A phenylalanine on a helix, with aliphatic and charged side chains nearby, is the landmark of this site on an ankyrin repeat domain-containing protein from Erysipelotrichaceae. The binder is a nanobody.

Target: MKKLFKDIRNNNVEAIQAAITKNPTIVNEYFDGKTPKKDIGQSPLQVAIKCRHFEIIDLLIAHGADINFMEDPTTVPPHSTCTS

Starting nanobody: QVKLQESGGGLVQPGESLTLSCAVSVRIEGILKIGWYRQAPGKQREMVASILTMGRLIYLDSVKGRFTVSRDNTKNTVKLQMNSLKPEDTAIYYCNAILIGGDRLRRYWGQGTQVTVSS

Computed backbone of the complex, before any changes:
Amino acid sequence: MKKLFKDIRNNNVEAIQAAITKNPTIVNEYFDGKTPKKDIGQSPLQVAIKCRHFEIIDLLIAHGADINFMEDPTTVPPHSTCTS
Amino acid sequence: QVKLQESGGGLVQPGESLTLSCAVSVRIEGILKIGWYRQAPGKQREMVASILTMGRLIYLDSVKGRFTVSRDNTKNTVKLQMNSLKPEDTAIYYCNAILIGGDRLRRYWGQGTQVTVSS
Repeated sequence: MKKLFKDIRNNNVEAIQAAITKNPTIVNEYFDGKTPKKDIGQSPLQVAIKCRHFEIIDLLIAHGADINFMEDPTTVPPHSTCTS
Repeated sequence: QVKLQESGGGLVQPGESLTLSCAVSVRIEGILKIGWYRQAPGKQREMVASILTMGRLIYLDSVKGRFTVSRDNTKNTVKLQMNSLKPEDTAIYYCNAILIGGDRLRRYWGQGTQVTVSS
């Protein structure tokens, strides 16, 4: 999961496609690491939206990412940014 | 404040075609997904066809090859061309848009337009 979230933030579309092809269930799996803190409690789609990586957003939605998920404001740092 | 207005529904015979249209009342920025859902009596609402922000198209398997979703970039409208209609396509059809609002997603629905395919 750390690699996936790093690839999303770095806009590495090919790596995301390869990861989804290998294991399609990752599109809805929450970040499960302790670091970086900015990824804790987030799905791949939430991070892609924060980073405005629209090709990754489309890819995730096309493979079944849950678009009804609302980020809980109390569990996400209010100043999260798209930096690796 | 996004408003979606469907039109083009009606009563048709099996094998006929209809074109649904969805007008968006305000300029849209950050649209992630826009398209069509349907709900038949006694069934759950289901996605029929959608256009993602980069132009990727998604279709329900049972409508592939019969339905075509498109967007008119100059009119802020989304259309659903429905060919070879079957009685099982009978439903209320809803336009739906998903937009980014800050760090959240915001979902908007139209009021629906009825499509009836006689049996």

Structures and outcomes alike are computed: a prediction, not an assay, decides each call. Numbering runs sequentially along each chain, with no antibody scheme. All substitutions are in the binder's three variable loops (CDRs), and each candidate is compared with the baseline, the best design so far. The first baseline is the starting nanobody, which has no reliable placement on the target.

## Candidate 1

Leu52Lys with Met54Asn is evaluated for its effect on binding, and the computed call is unfavorable. Two hydrophobic CDR2 side chains become polar, but neither design docks convincingly, so contacts cannot explain the loss.

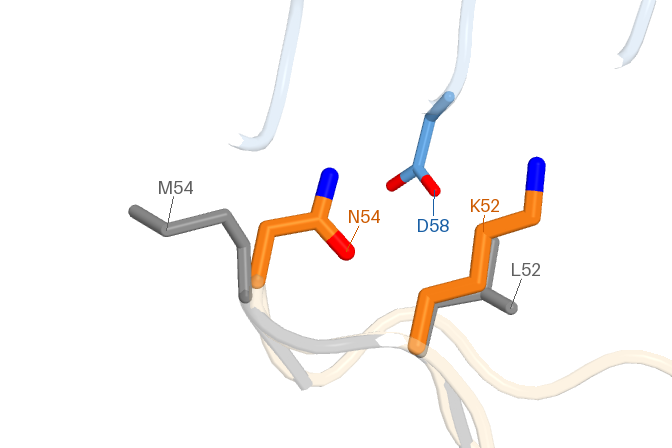
Leu52Lys and Met54Asn near target Asp58, with the old binder laid onto the new pose (old side chains gray, new ones orange, target residues blue). Each close-up shows one of several predicted models, with close polar atoms joined by dashes; only those that persist from model to model count as bonds in the text.

## Candidate 2

What Leu52Ile and Ile100Asn do to predicted binding is weaken it. One moves a branch point in CDR2, and the other puts an amide in CDR3. The placement stays uncertain, and either could be responsible.

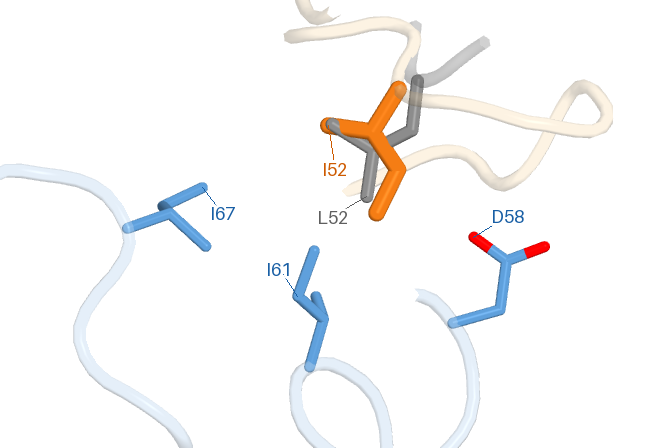
Leu52Ile near target Asp58, Ile61 and Ile67, with the old binder laid onto the new pose.

## Candidate 3

Predicted binding after Leu32Ile and Ile58Val: about the same. These conservative swaps in CDR1 and CDR2 leave the pose unresolved and are not kept.

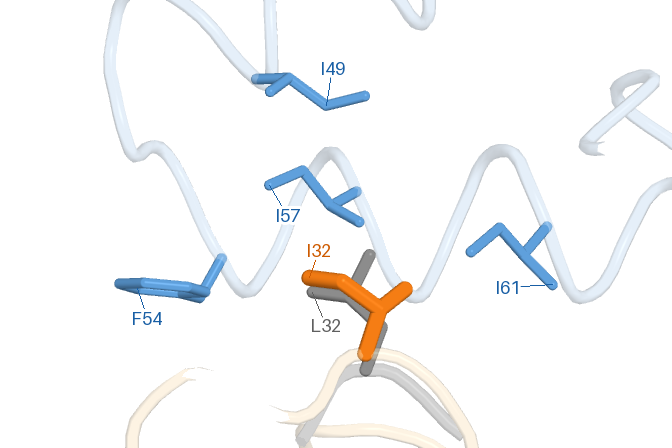
Leu32Ile near target Ile49, Phe54, Ile57 and Ile61.

## Candidate 4

For Lys33Tyr with Asp103Phe, the computed call on binding is neutral. Aromatic rings replace charges in CDR1 and CDR3 without producing a definite interface, and the baseline stands.

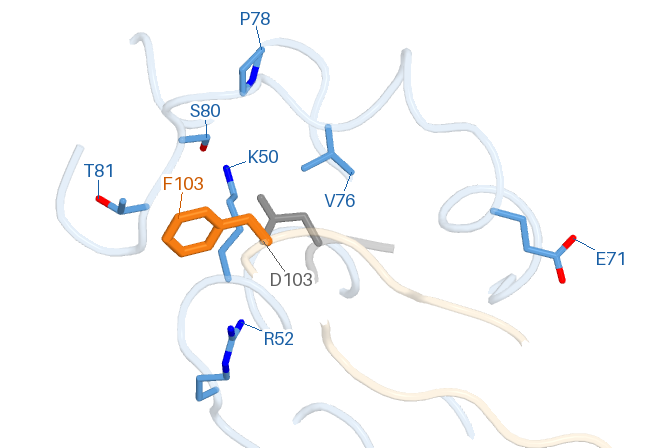
Asp103Phe near target Lys50, Arg52, Val76 and Ser80.

## Candidate 5

Leu32Phe and Asp103Gly are predicted to weaken binding. CDR1 gains bulk, while CDR3 trades a charge for flexibility. There are no dependable contacts to interpret.

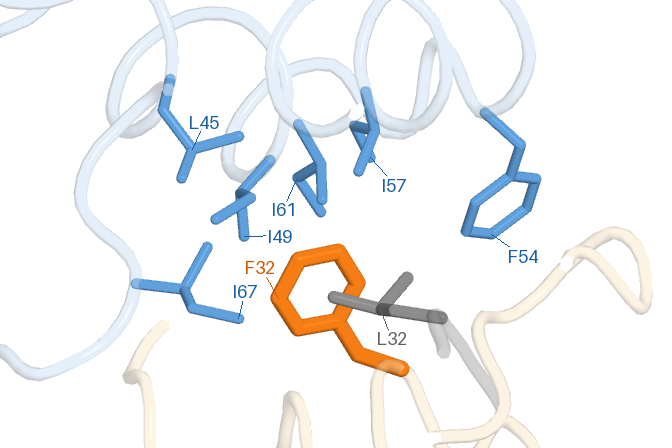
Leu32Phe near target Ile49, Phe54, Ile57 and Ile61.

## Candidate 6

Modelled binding after Leu52Arg, Thr53Met, Ile100Asp and Gly102Gln: reduced. Two hydrophobic positions, one each in CDR2 and CDR3, become charged. That may be costly, but four substitutions and no settled pose leave the cause open.

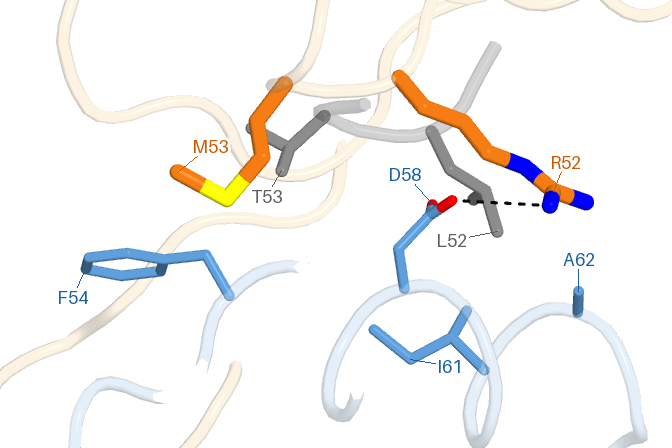
Leu52Arg and Thr53Met near target Phe54, Asp58, Ile61 and Ala62.

## Candidate 7

Asp103Ser with Arg104Thr receives a neutral call for predicted binding. Small hydroxyl side chains replace adjacent opposite charges in CDR3. The docking remains unclear, and neither is kept.

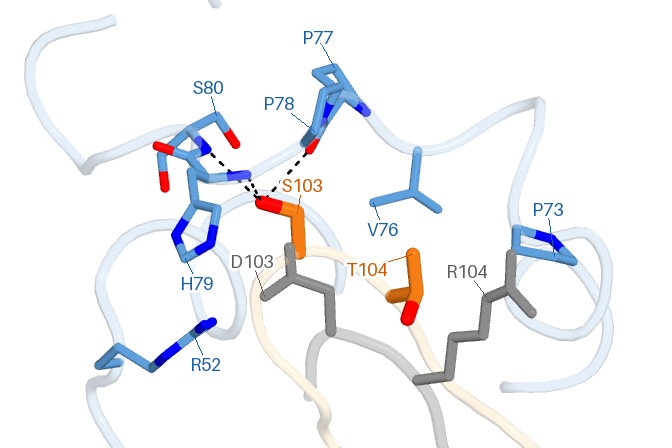
Asp103Ser and Arg104Thr near target Arg52, Val76 and Ser80.

## Candidate 8

What Gly55Ile and Arg56Gly do to predicted binding is leave it about as it is. A pose does emerge: in CDR2, Ile55 rests against target Asp58 and Leu59, and its backbone hydrogen-bonds to that aspartate. Binder Gly56 makes no consistent contact. Visible contacts need not mean a better design, and the starting nanobody remains the baseline.

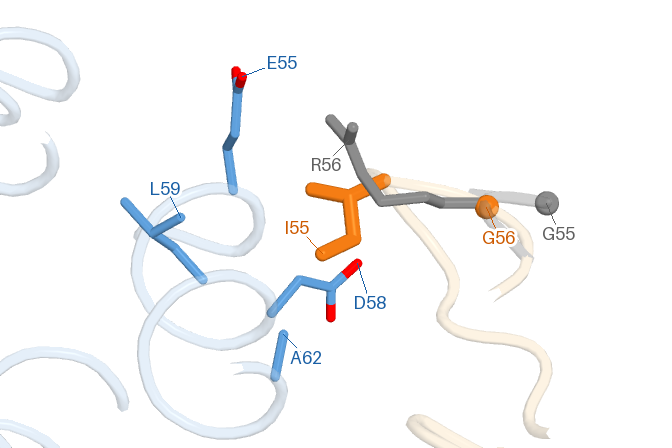
Gly55Ile and Arg56Gly near target Asp58 and Leu59, with the old binder laid onto the new pose.

## Candidate 9

Expected binding after Gly55Gln and Ile100Val: reduced. CDR2 gives up a flexible glycine and a CDR3 side chain loses one carbon. Without a trustworthy pose, the loss goes unexplained.

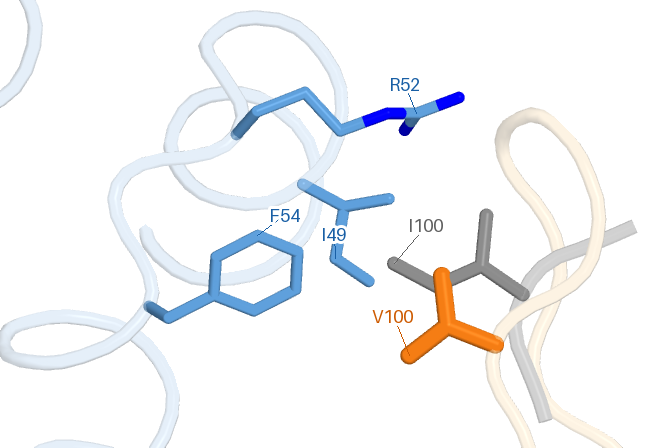
Ile100Val near target Ile49, Arg52 and Phe54.

## Candidate 10

For Leu32Asn with Arg104Asn, the binding prediction is unfavorable. Short amides replace a hydrophobic side chain in CDR1 and a positive charge in CDR3, again with no clear interface to inspect.

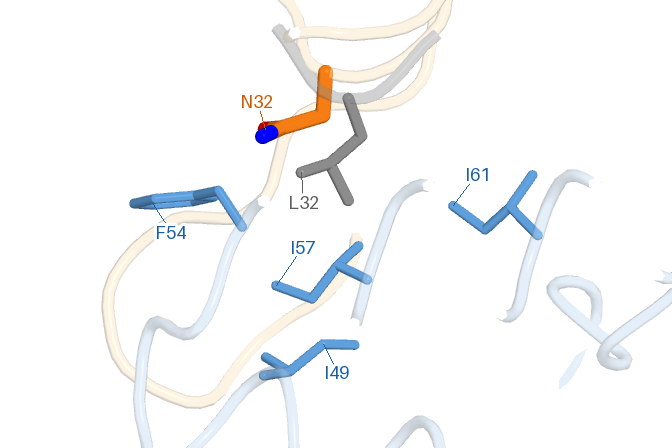
Leu32Asn near target Ile49, Phe54, Ile57 and Ile61.

## Candidate 11

Together, Leu32His, Asp103Asn, Leu105Tyr and Arg107Tyr weaken predicted binding. Adding rings to CDR1 and CDR3 while removing two charges does not settle the pose, so no contact accounts for the result.

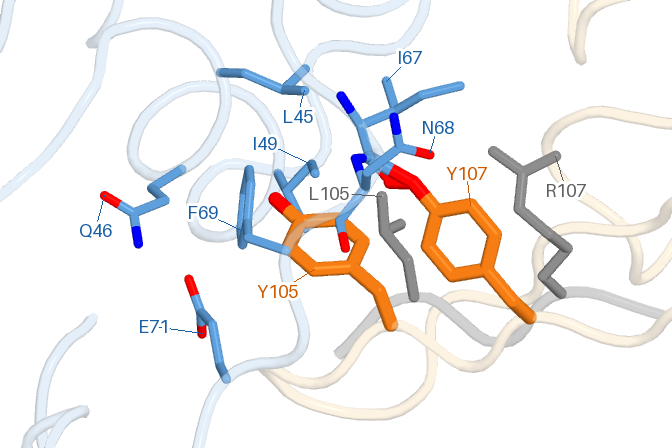
Arg107Tyr and Leu105Tyr near target Ile49, Ile67, Phe69 and Glu71.

## Candidate 12

Predicted binding after Thr53Phe and Ile58Leu: improved. Where the baseline has no definite placement, CDR2 now lies along a target helix. Binder Phe53 packs against target Phe54 and hydrogen-bonds through its backbone to target Asp58, while binder Leu58 covers target Ala62.

An aromatic ring can bury more of another ring than threonine can, which plausibly helps, although the two substitutions are not tested apart. Both enter the new baseline.

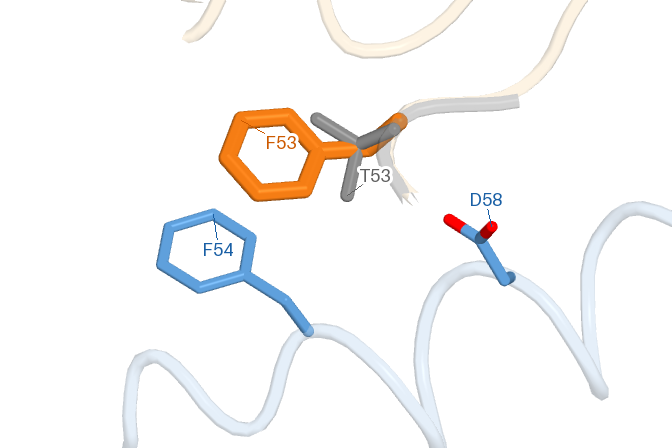
Thr53Phe near target Phe54 and Asp58.

## Candidate 13

Leu32Phe with Asp103Thr is evaluated for binding, and the computed call is strongly unfavorable. In the baseline, binder Leu32 sits against target Phe54 and Ile57, while binder Asp103 touches target Val76 and hydrogen-bonds to target Ser80. Afterward, the nanobody can no longer be placed reliably.

A rigid ring may crowd the helix, which would also fit candidate 5. Both candidates remove binder Asp103 as well, however, so the causes stay entangled. The baseline holds.

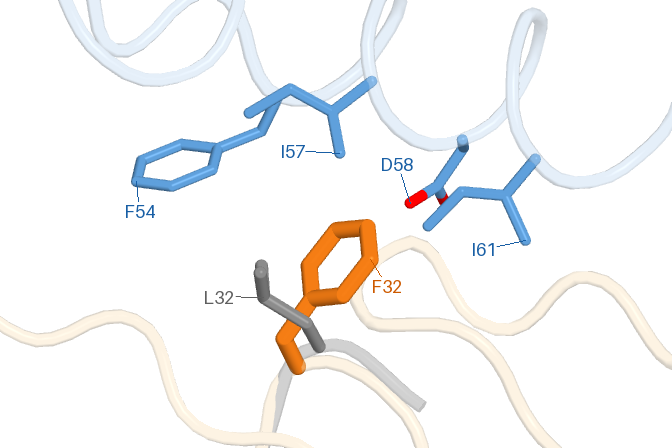
Leu32Phe near target Phe54, Ile57, Asp58 and Ile61.

## Candidate 14

What Ile98Val and Arg107Glu do to predicted binding is strengthen it. In CDR3, Val98 keeps the isoleucine's contact with target Ile67. Binder position 107 gives up a hydrogen bond to target Asn68 and a salt bridge with target Glu71, and its glutamate leans on target Ile67 instead.

Exposed salt bridges compete with water and often contribute little, which may make this one expendable. The contacts do not fully explain the gain, but both substitutions carry forward.

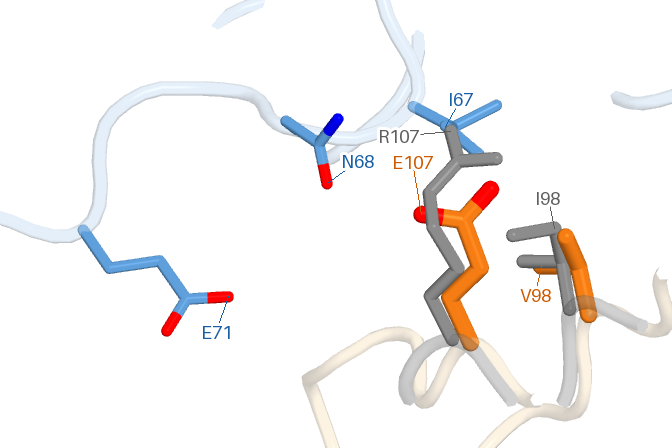
Arg107Glu and Ile98Val near target Ile67, Asn68 and Glu71.

## Candidate 15

Modelled binding after Phe53Thr and Leu58Gly: greatly reduced. Binder Thr53 only grazes target Phe54 and Asp58, where the phenylalanine provides packing and a backbone hydrogen bond. Binder Gly58 has no side chain to reach target Ala62. Farther away, binder Leu32 loses target Phe54, and binder Asp103 loses target Lys50.

Read alongside candidate 12, this suggests that the hydrophobic CDR2 pair helps seat the other loops too. The baseline keeps that pair.

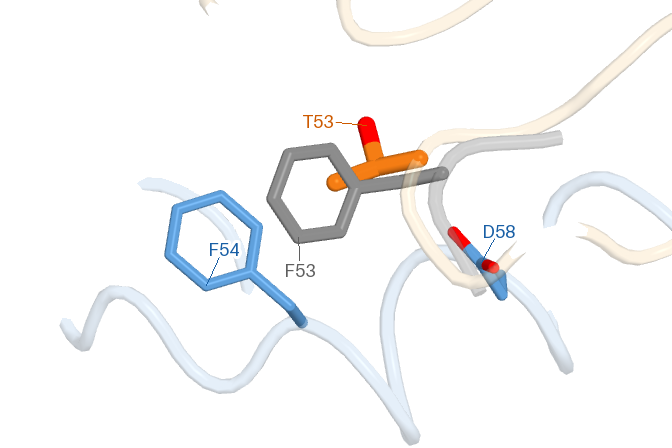
Phe53Thr near target Phe54 and Asp58.

## Candidate 16

For Ile31Leu, Lys33Arg, Ile100Leu and Gly101Glu, the computed call on binding is favorable. Binder positions 31 and 101 make no lasting contact before or after. In CDR1, Lys33 packs against target Ile61, whereas Arg33 only brushes target Ile61 and Ile67. In CDR3, Leu100 retains target Ile49 and Arg52 but leaves target Phe54.

Unchanged residues respond too. Binder Asp103 gains a salt bridge with target Arg52 and loses target Lys50, while binder Leu32 loses target Ile57 and Ile61. The new charge pair may outweigh the lost packing, though no single substitution can be credited. All four join the baseline.

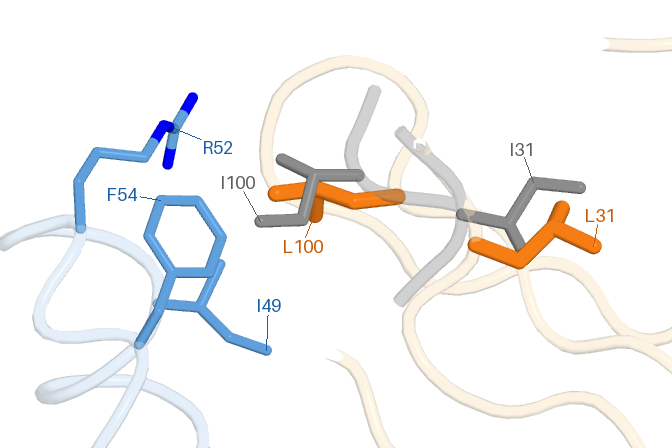
Ile100Leu and Ile31Leu, shown with target Ile49, Arg52 and Phe54.

## Candidate 17

Ile28Val and Leu32Thr are predicted to strengthen binding. In CDR1, position 28 has no persistent target contact in either form. Binder Leu32 rests on target Phe54, whereas the smaller Thr32 just skims target Ile57, Asp58 and Ile61. Binder Leu105 also loses its packing against target Phe69.

The contacts offer no clear reason for the gain, though relief of crowding is possible. Both substitutions are kept.

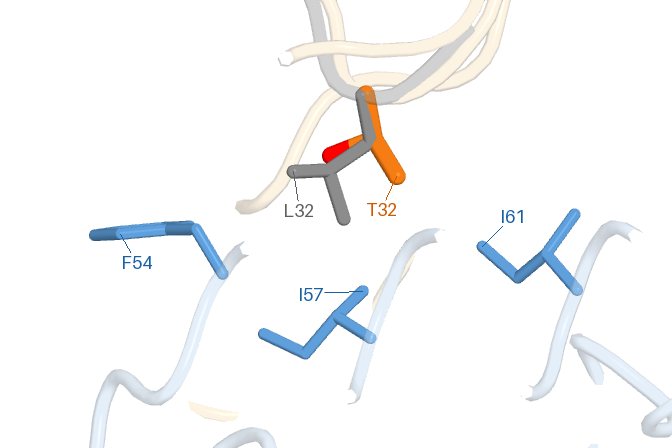
Leu32Thr near target Phe54, Ile57 and Ile61.

## The resulting design

Candidate 17 is the best overall, with a confidently modelled interface and far better predicted binding than the start. It carries Ile28Val, Ile31Leu, Leu32Thr, Lys33Arg, Thr53Phe, Ile58Leu, Ile98Val, Ile100Leu, Gly101Glu and Arg107Glu.

Final nanobody: QVKLQESGGGLVQPGESLTLSCAVSVRVEGLTRIGWYRQAPGKQREMVASILFMGRLLYLDSVKGRFTVSRDNTKNTVKLQMNSLKPEDTAIYYCNAVLLEGDRLREYWGQGTQVTVSS

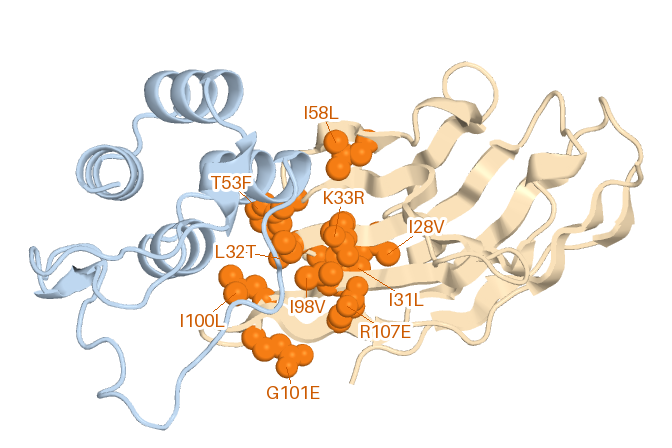
The final complex, with the target pale blue, the binder pale orange and side chains that differ from the start as orange spheres.

## What this target wants

The predictions favor a largely hydrophobic CDR2 against the target helix spanning Phe54 to Ala62. The best-supported feature is an aromatic ring at binder position 53 together with leucine at 58. Binder Leu52 and Met54 extend the packing, and binder Arg56 also meets target Ala62. The backbones of binder residues 53 and 54 hydrogen-bond to target Asp58.

In CDR3, they favor aliphatic packing beside complementary charges. Binder Val98, Leu105 and Glu107 gather on target Ile67, and binder Leu100 and Leu105 cover target Ile49. Target Arg52 pairs with binder Asp103 and hydrogen-bonds to the backbone of binder Gly102. Binder Arg104 forms a salt bridge with target Glu71 and a hydrogen bond to the backbone of target Phe69. CDR1 seems to need only light contact, with threonine suiting position 32.

The predictions argue most strongly against shrinking binder positions 53 and 58 together, or combining phenylalanine at 32 with loss of Asp103. Every candidate that replaces binder Leu52, or puts asparagine, aspartate or valine at 100, also fares worse. Because each candidate changes several residues, these preferences are inferred from combinations.